Client: My target is a bacterial NIL domain-containing protein: MPRGFGNIRIRMADMTEVDVNITARGEQVTFPWVWRLCREFEVEVSIVRANVDADFGVIQLRLRGAVEEIQRATAWLMTTGMHVDAVQRSVGA

The starting nanobody is: QLQLVESGGGLVQAGGSMRLSCAASRNVEFINMGWHRQAPGKQRELVAKIFLSATSYADSVKGRFTISRDNTKNTVYLQMNSLKVEDTAVYYCAALDGATGETYWGQGTQVTVSS

Computed backbone of the complex, before any changes:
């Protein structure tokens, strides 16, 4: 079997990158949202910064992919009860 | 239900500028918002879209049009500069529901560019 499945060319048009802040409290910290985010959505997920304790976390994620897929991912994250906030990329210019 | 109301259209001379507004009934920061247009005898086409900090434009308007959003007013704008007669169309504000994939449309605003 050729390894073409792992090397299938992805469509690279319309790739974009956005940052969001996730605030998790209590049981939200241990809920496997990271696992699901990575498995269920066609987005690249990077952690820019994180400050996470047993019952509280603030994580800045960088999401890269098609805008529609990023939107779908953020819509799902909001259903978890965690706060999802936009990150302003250009403060003061 | 999300309601969208466009305003700001009208008659403008070629080479001129105009700003369209789309007032939404709730916050739209995490909604893929766009401007589409439909010229007489043509299909409706995407002009510009915005989601969070990400924007994109149709090739025909790049460098002339700018989409922006004011989250405190739940309003999306289309700044149109260097207008051409070919930009004459009804302009529609649209919102894409991230969960269902459904699109919500405003009623449209007419932009007429005279030579």
């Amino acid at each position: 079997m050729p390894r073409g499945f792992g090397n299938i060319r992805i469509r690279m048009a319309d790739m974009t990158e956005v940052d969001v802040n996730i605030t998790a409290r209590g049981e939200q910290v241990t809920f496997p949202w990271v696992w699901r985010l990575c498995r269920e959505f066609e987005v690249e997920v990077s952690i820019v910064r994180a400050n996470v304790d047993a019952d509280f976390g603030v994580i800045q994620l960088r999401l890269r992919g098609a805008v529609e897929e990023i939107q779908r991912a953020t819509a799902w994250l909001m259903t978890t009860g965690m706060h999802v906030d936009a990150v302003q990329r250009s403060v003061g210019a | 239900q999300l309601q969208l109301v466009e305003s700001g259209g009208g008659l403008v001379q070629a080479g001129g500028s105009m700003r369209l507004s789309c007032a939404a009934s709730r916050n739209v920061e995490f909604i893929n918002m766009g401007w589409h247009r439909q010229a007489p005898g043509k299909q409706r086409e995407l002009v510009a879209k915005i989601f969070l900090s990400a924007t994109s434009y149709a090739d025909s308007v790049k460098g002339r049009f700018t989409i922006s959003r004011d989250n405190t007013k739940n309003t999306v704008y289309l700044q149109m500069n260097s207008l051409k007669v070919e930009d004459t169309a009804v302009y529609y504000c649209a919102a894409l529901d991230g969960a269902t994939g459904e699109t919500y449309w405003g009623q449209g605003t007419q932009v007429t560019v005279s030579s």

Where do they meet?

Consultant: All structures and outcomes here are computed rather than measured. Numbering is sequential along each chain, without an antibody scheme. Binder F30, F51 and L52 cover a largely nonpolar target surface spanning a helix (V67 to M78) and neighbouring strands. Binder K49 forms a salt bridge with target E68, and binder L96 a backbone hydrogen bond with target Q71. This design is our initial reference.

Client: What about N32W with A54F? Binder N32 grazes target V67, E68 and Q71, while A54 rests against target T16.

Consultant: The pair is expected to hurt badly. No reliable pose emerges, perhaps because the two large rings lack room.

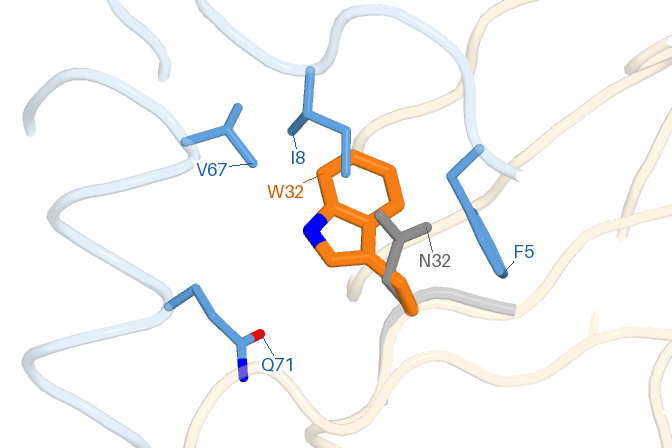
N32W near target F5, I8, V67 and Q71, with the old binder overlaid on the new pose (old side chain gray, new orange, target residues blue). The close-ups each come from a single predicted structure, whose polar contacts are dashed; the text goes by what most predictions agree on, which may be fewer bonds.

Client: And L52I with G98E? L52 touches target V18 and A86; G98 skims target Q71, R72 and A75.

Consultant: This variant is expected to help and becomes the reference. I52 keeps target V18, E98 meets target Q71 and A75, and binder N32 gains target V67. Fuller coverage of the helix may explain it, though neither change is isolated.

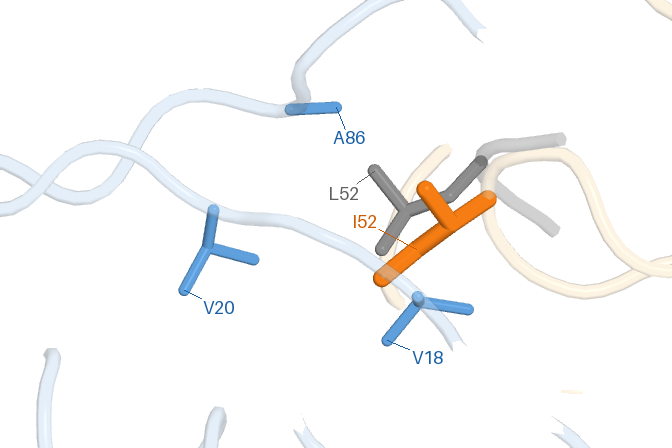
L52I beside target V18, V20 and A86.

Client: E29V with A95L? E29 lies against target A86, and A95 has no lasting contact.

Consultant: These are expected to hurt. V29 only brushes target A86 and L95 finds no partner, so the shorter valine may surrender packing for nothing.

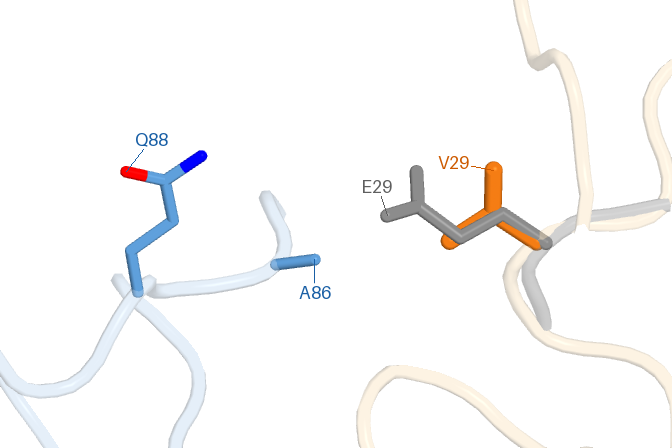
E29V beside target A86 and Q88.

Client: How about I31F with I52L? I31 grazes target Q71, and I52 touches target V18.

Consultant: They are expected to hurt severely, leaving the binder's placement uncertain. The starting design accommodates L52, so suspicion falls on the bulky F31.

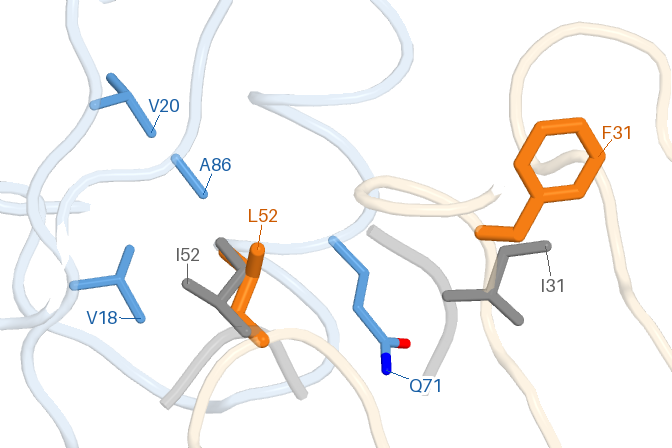
I52L and I31F with target V18, V20, Q71 and A86.

Client: N32L with S53T? N32 contacts target V67; S53 just reaches target R89.

Consultant: Together they are expected to help, giving a new reference. L32 nestles against target F5, V67 and E68, while T53 touches target Q88 and hydrogen-bonds to S90. Binder E29, L46 and K49 gain target Q88, I8 and V67, respectively. Leucine plausibly suits this greasy patch better than polar asparagine, but threonine may contribute too.

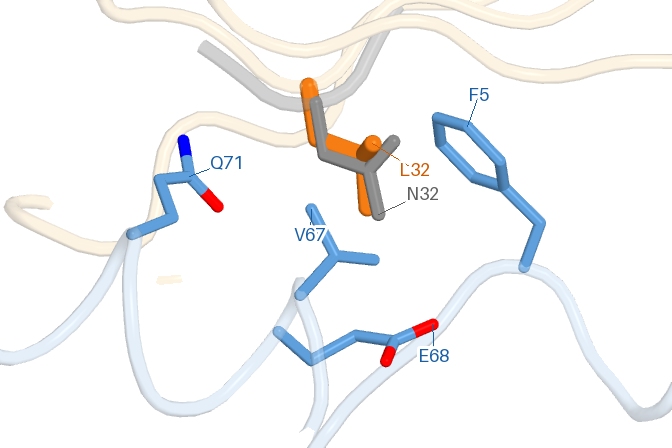
N32L among target F5, V67, E68 and Q71.

Client: What of F30V with F51Y? F30 lies against target T74, M78, V84, D85 and A86; F51 against target V18, V67, I70, Q71 and T74.

Consultant: That is expected to hurt greatly, with no trustworthy pose. Removing one ring and adding a hydroxyl to the other may disrupt the hydrophobic centre.

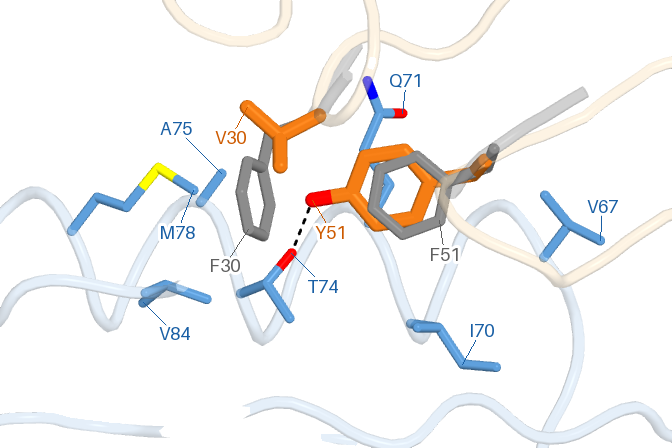
F51Y and F30V with target V67, I70, Q71, T74, M78 and V84.

Client: F30D with E98A? F30 has those same partners, and E98 touches target Q71 and R72.

Consultant: This is also expected to hurt greatly, and the pose is unresolved. Burying a charge near target M78 and V84 is probably costly.

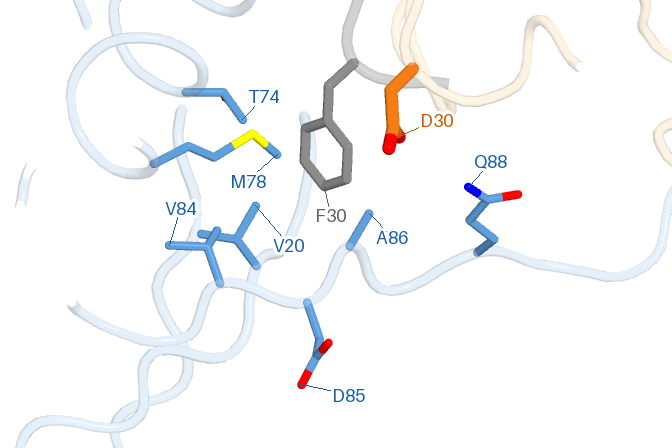
F30D near target T74, M78, V84, D85 and A86.

Client: Suppose F30V, in that same patch, accompanies G101E, where glycine has no steady partner?

Consultant: The variant is expected to hurt badly. V30 retains only target M78, and binder L32 and F51 lose contacts. E101 forms a salt bridge with target R3, which apparently cannot replace the ring's packing.

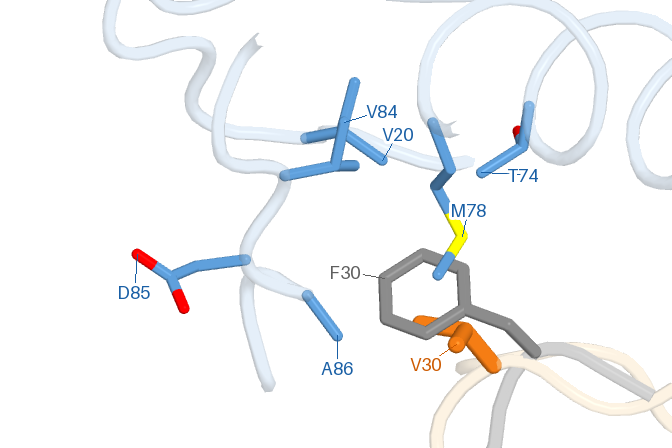
F30V near target V20, T74, M78, V84 and A86.

Client: And F30M there, with L96T? L96 touches target G4 and F5, besides its backbone bond to Q71.

Consultant: These are expected to hurt. The binder shifts, M30 holds only target A86, and T96 keeps just the backbone bond. Binder L32 also leaves its patch. Hydrophobicity alone may be insufficient at position 30, though the smaller T96 could share the blame.

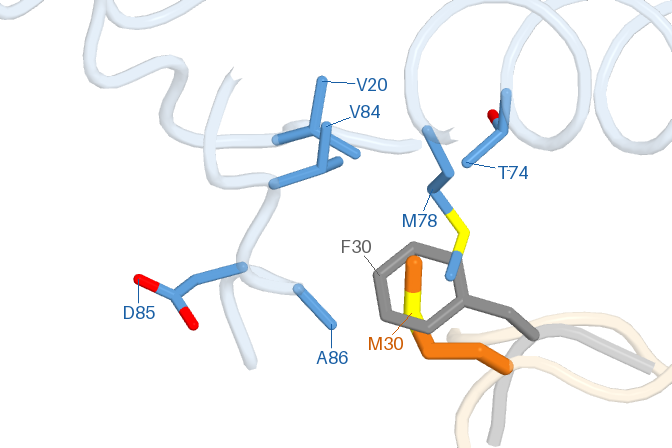
F30M near target T74, M78, V84 and A86.

Client: E29Y with A58S? E29 touches target A86 and hydrogen-bonds to Q88; A58 makes no regular contact.

Consultant: The combination is expected to hurt severely. Y29 keeps target A86 without the hydrogen bond, and binder L46, F51 and T53 lose target I8, V18 and S90, respectively. These scattered losses only partly explain so large a drop.

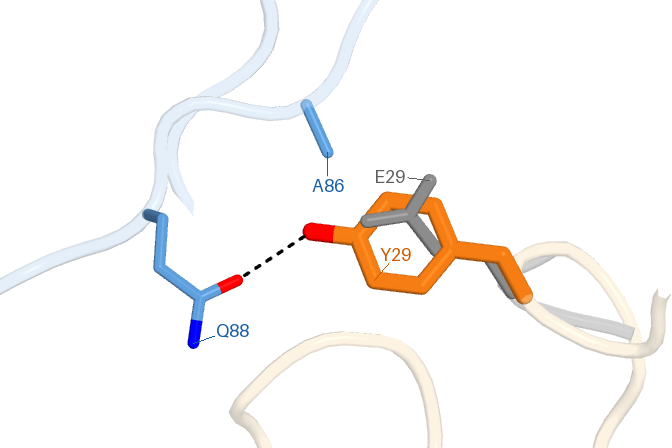
E29Y beside target A86 and Q88.

Client: What about F30T with F51S, replacing the rings against target M78 and I70?

Consultant: They are expected to hurt greatly, and no dependable pose results. Small polar side chains presumably leave that nonpolar surface poorly covered.

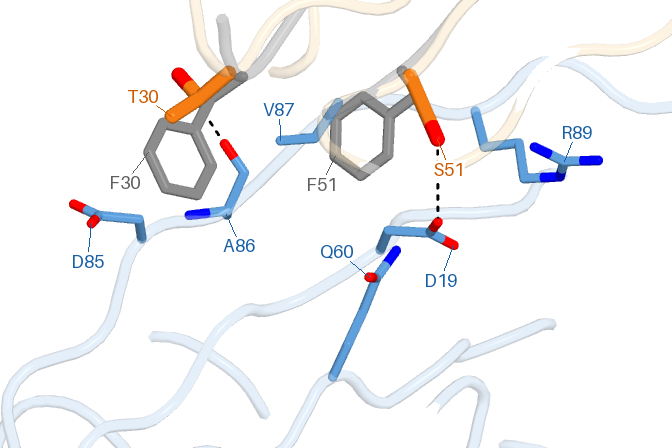
F30T and F51S, with the old binder overlaid on the new pose, near target D19, Q60, D85, A86, V87 and R89.

Client: F30Y with E98A? Again, F30 occupies the patch around target M78, and E98 meets target Q71 and R72.

Consultant: This is expected to be roughly neutral, so the reference stays. Y30 touches target M78 and A86 and hydrogen-bonds to the backbone of V84 and A86; A98 keeps target Q71. An aromatic ring seems to be what matters, which also implicates aspartate in the earlier F30D and E98A pair.

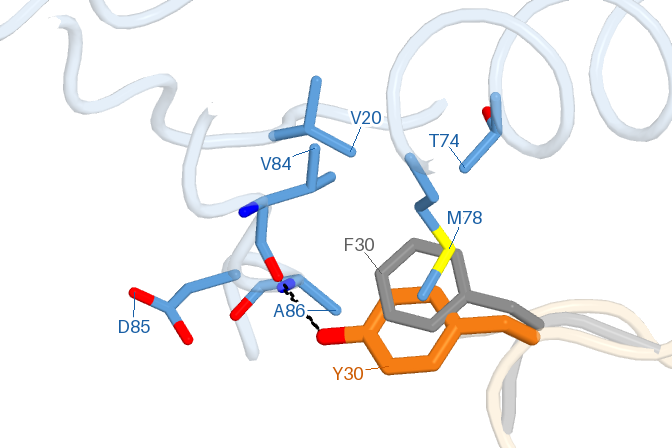
F30Y near target M78, V84, D85 and A86.

Client: K49V with A95V? K49 contacts target F5 and V67 and pairs with E68; A95 brushes target F5.

Consultant: These changes are expected to hurt. V49 keeps only target V67, V95 has no stable partner, and the binder moves. The lost salt bridge may set the orientation, and a new one between binder K62 and target D14 seems not to compensate.

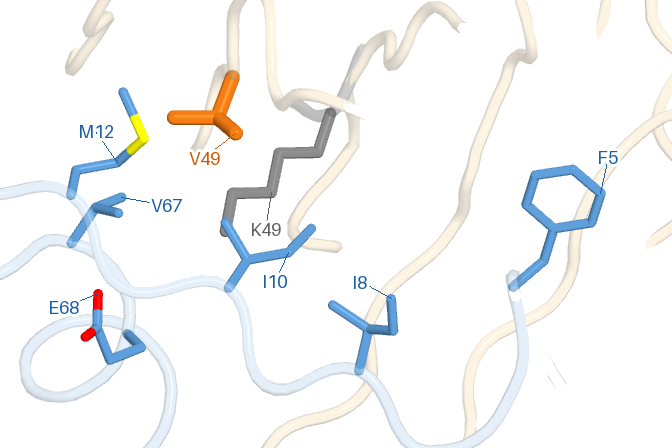
K49V near target F5, I8, V67 and E68.

Client: G34Y with E98Y? G34 skims target F5, while E98 lies along target Q71 and R72.

Consultant: The pair is expected to hurt badly. Y98 adds target A75, but Y34 merely grazes target E68, and binder L32 and H36 lose target F5. A ring at position 34 may crowd its neighbours away.

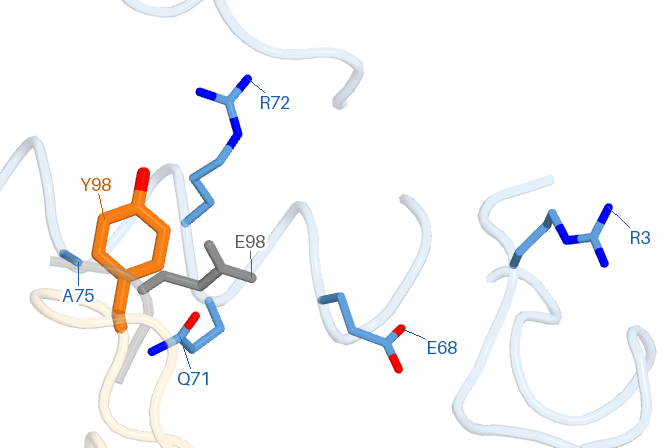
E98Y near target Q71, R72 and A75.

Client: And E98G, from those same contacts, with A99V, where alanine has no persistent partner?

Consultant: This variant is expected to help and takes over as the reference. G98 skims target Q71, R72 and A75, V99 brushes target A75, and binder L96 gains target E68. Yet the hydrogen bonds to target Q88 and S90 disappear, as does binder F30's contact with target T74, so the contacts don't clearly explain the gain.

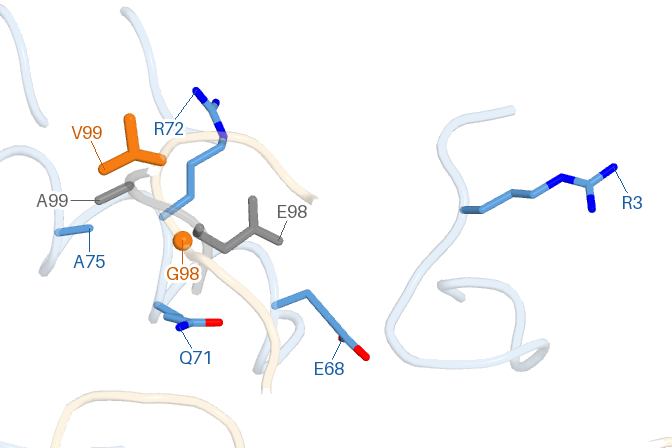
E98G and A99V near target E68, Q71, R72 and A75.

Client: L32M with F51Y? L32 touches target F5, V67 and E68; F51 touches target V18, V67, I70 and Q71.

Consultant: They are expected to hurt. M32 trades target F5 and E68 for Q71, while Y51 hydrogen-bonds to target T74 but loses V18 and V67. The bond probably doesn't repay the lost packing.

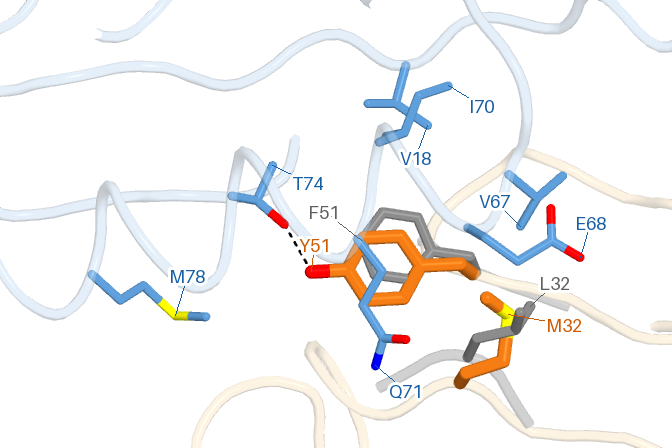
F51Y and L32M with target V18, V67, E68, I70, Q71 and T74.

Client: Which design comes out best, and what does this target want?

Consultant: The best carries N32L, L52I, S53T and A99V, and its predicted interface is far better than the start's: QLQLVESGGGLVQAGGSMRLSCAASRNVEFILMGWHRQAPGKQRELVAKIFITATSYADSVKGRFTISRDNTKNTVYLQMNSLKVEDTAVYYCAALDGVTGETYWGQGTQVTVSS

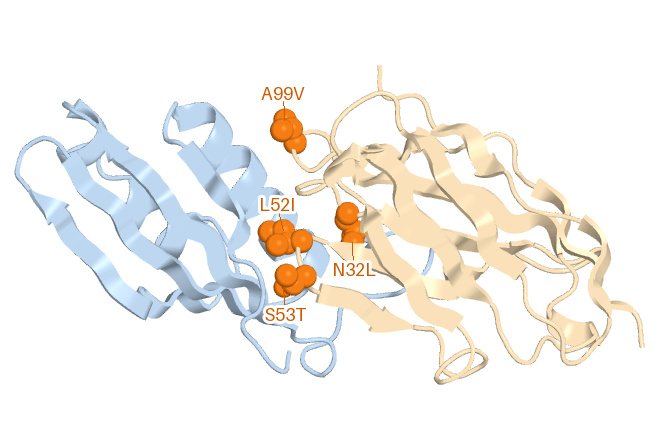
The whole final complex, target pale blue and binder pale orange, with side chains that differ from the start as orange spheres.

The predictions favor an aromatic centre: phenylalanine or tyrosine at binder position 30 against target M78 and A86, and phenylalanine at 51 against target V18, V67 and I70. Around it, they favor leucines at 32 and 96 by target F5, isoleucine at 52 by target V18, and lysine at 49 paired with target E68.

They disfavor small or charged residues at binder position 30, polar groups at 51, and large rings at 29, 31, 32, 34 or 54. New polar bonds seldom appear to make up for lost central packing. Because the changes come in pairs, each single-position preference remains an inference.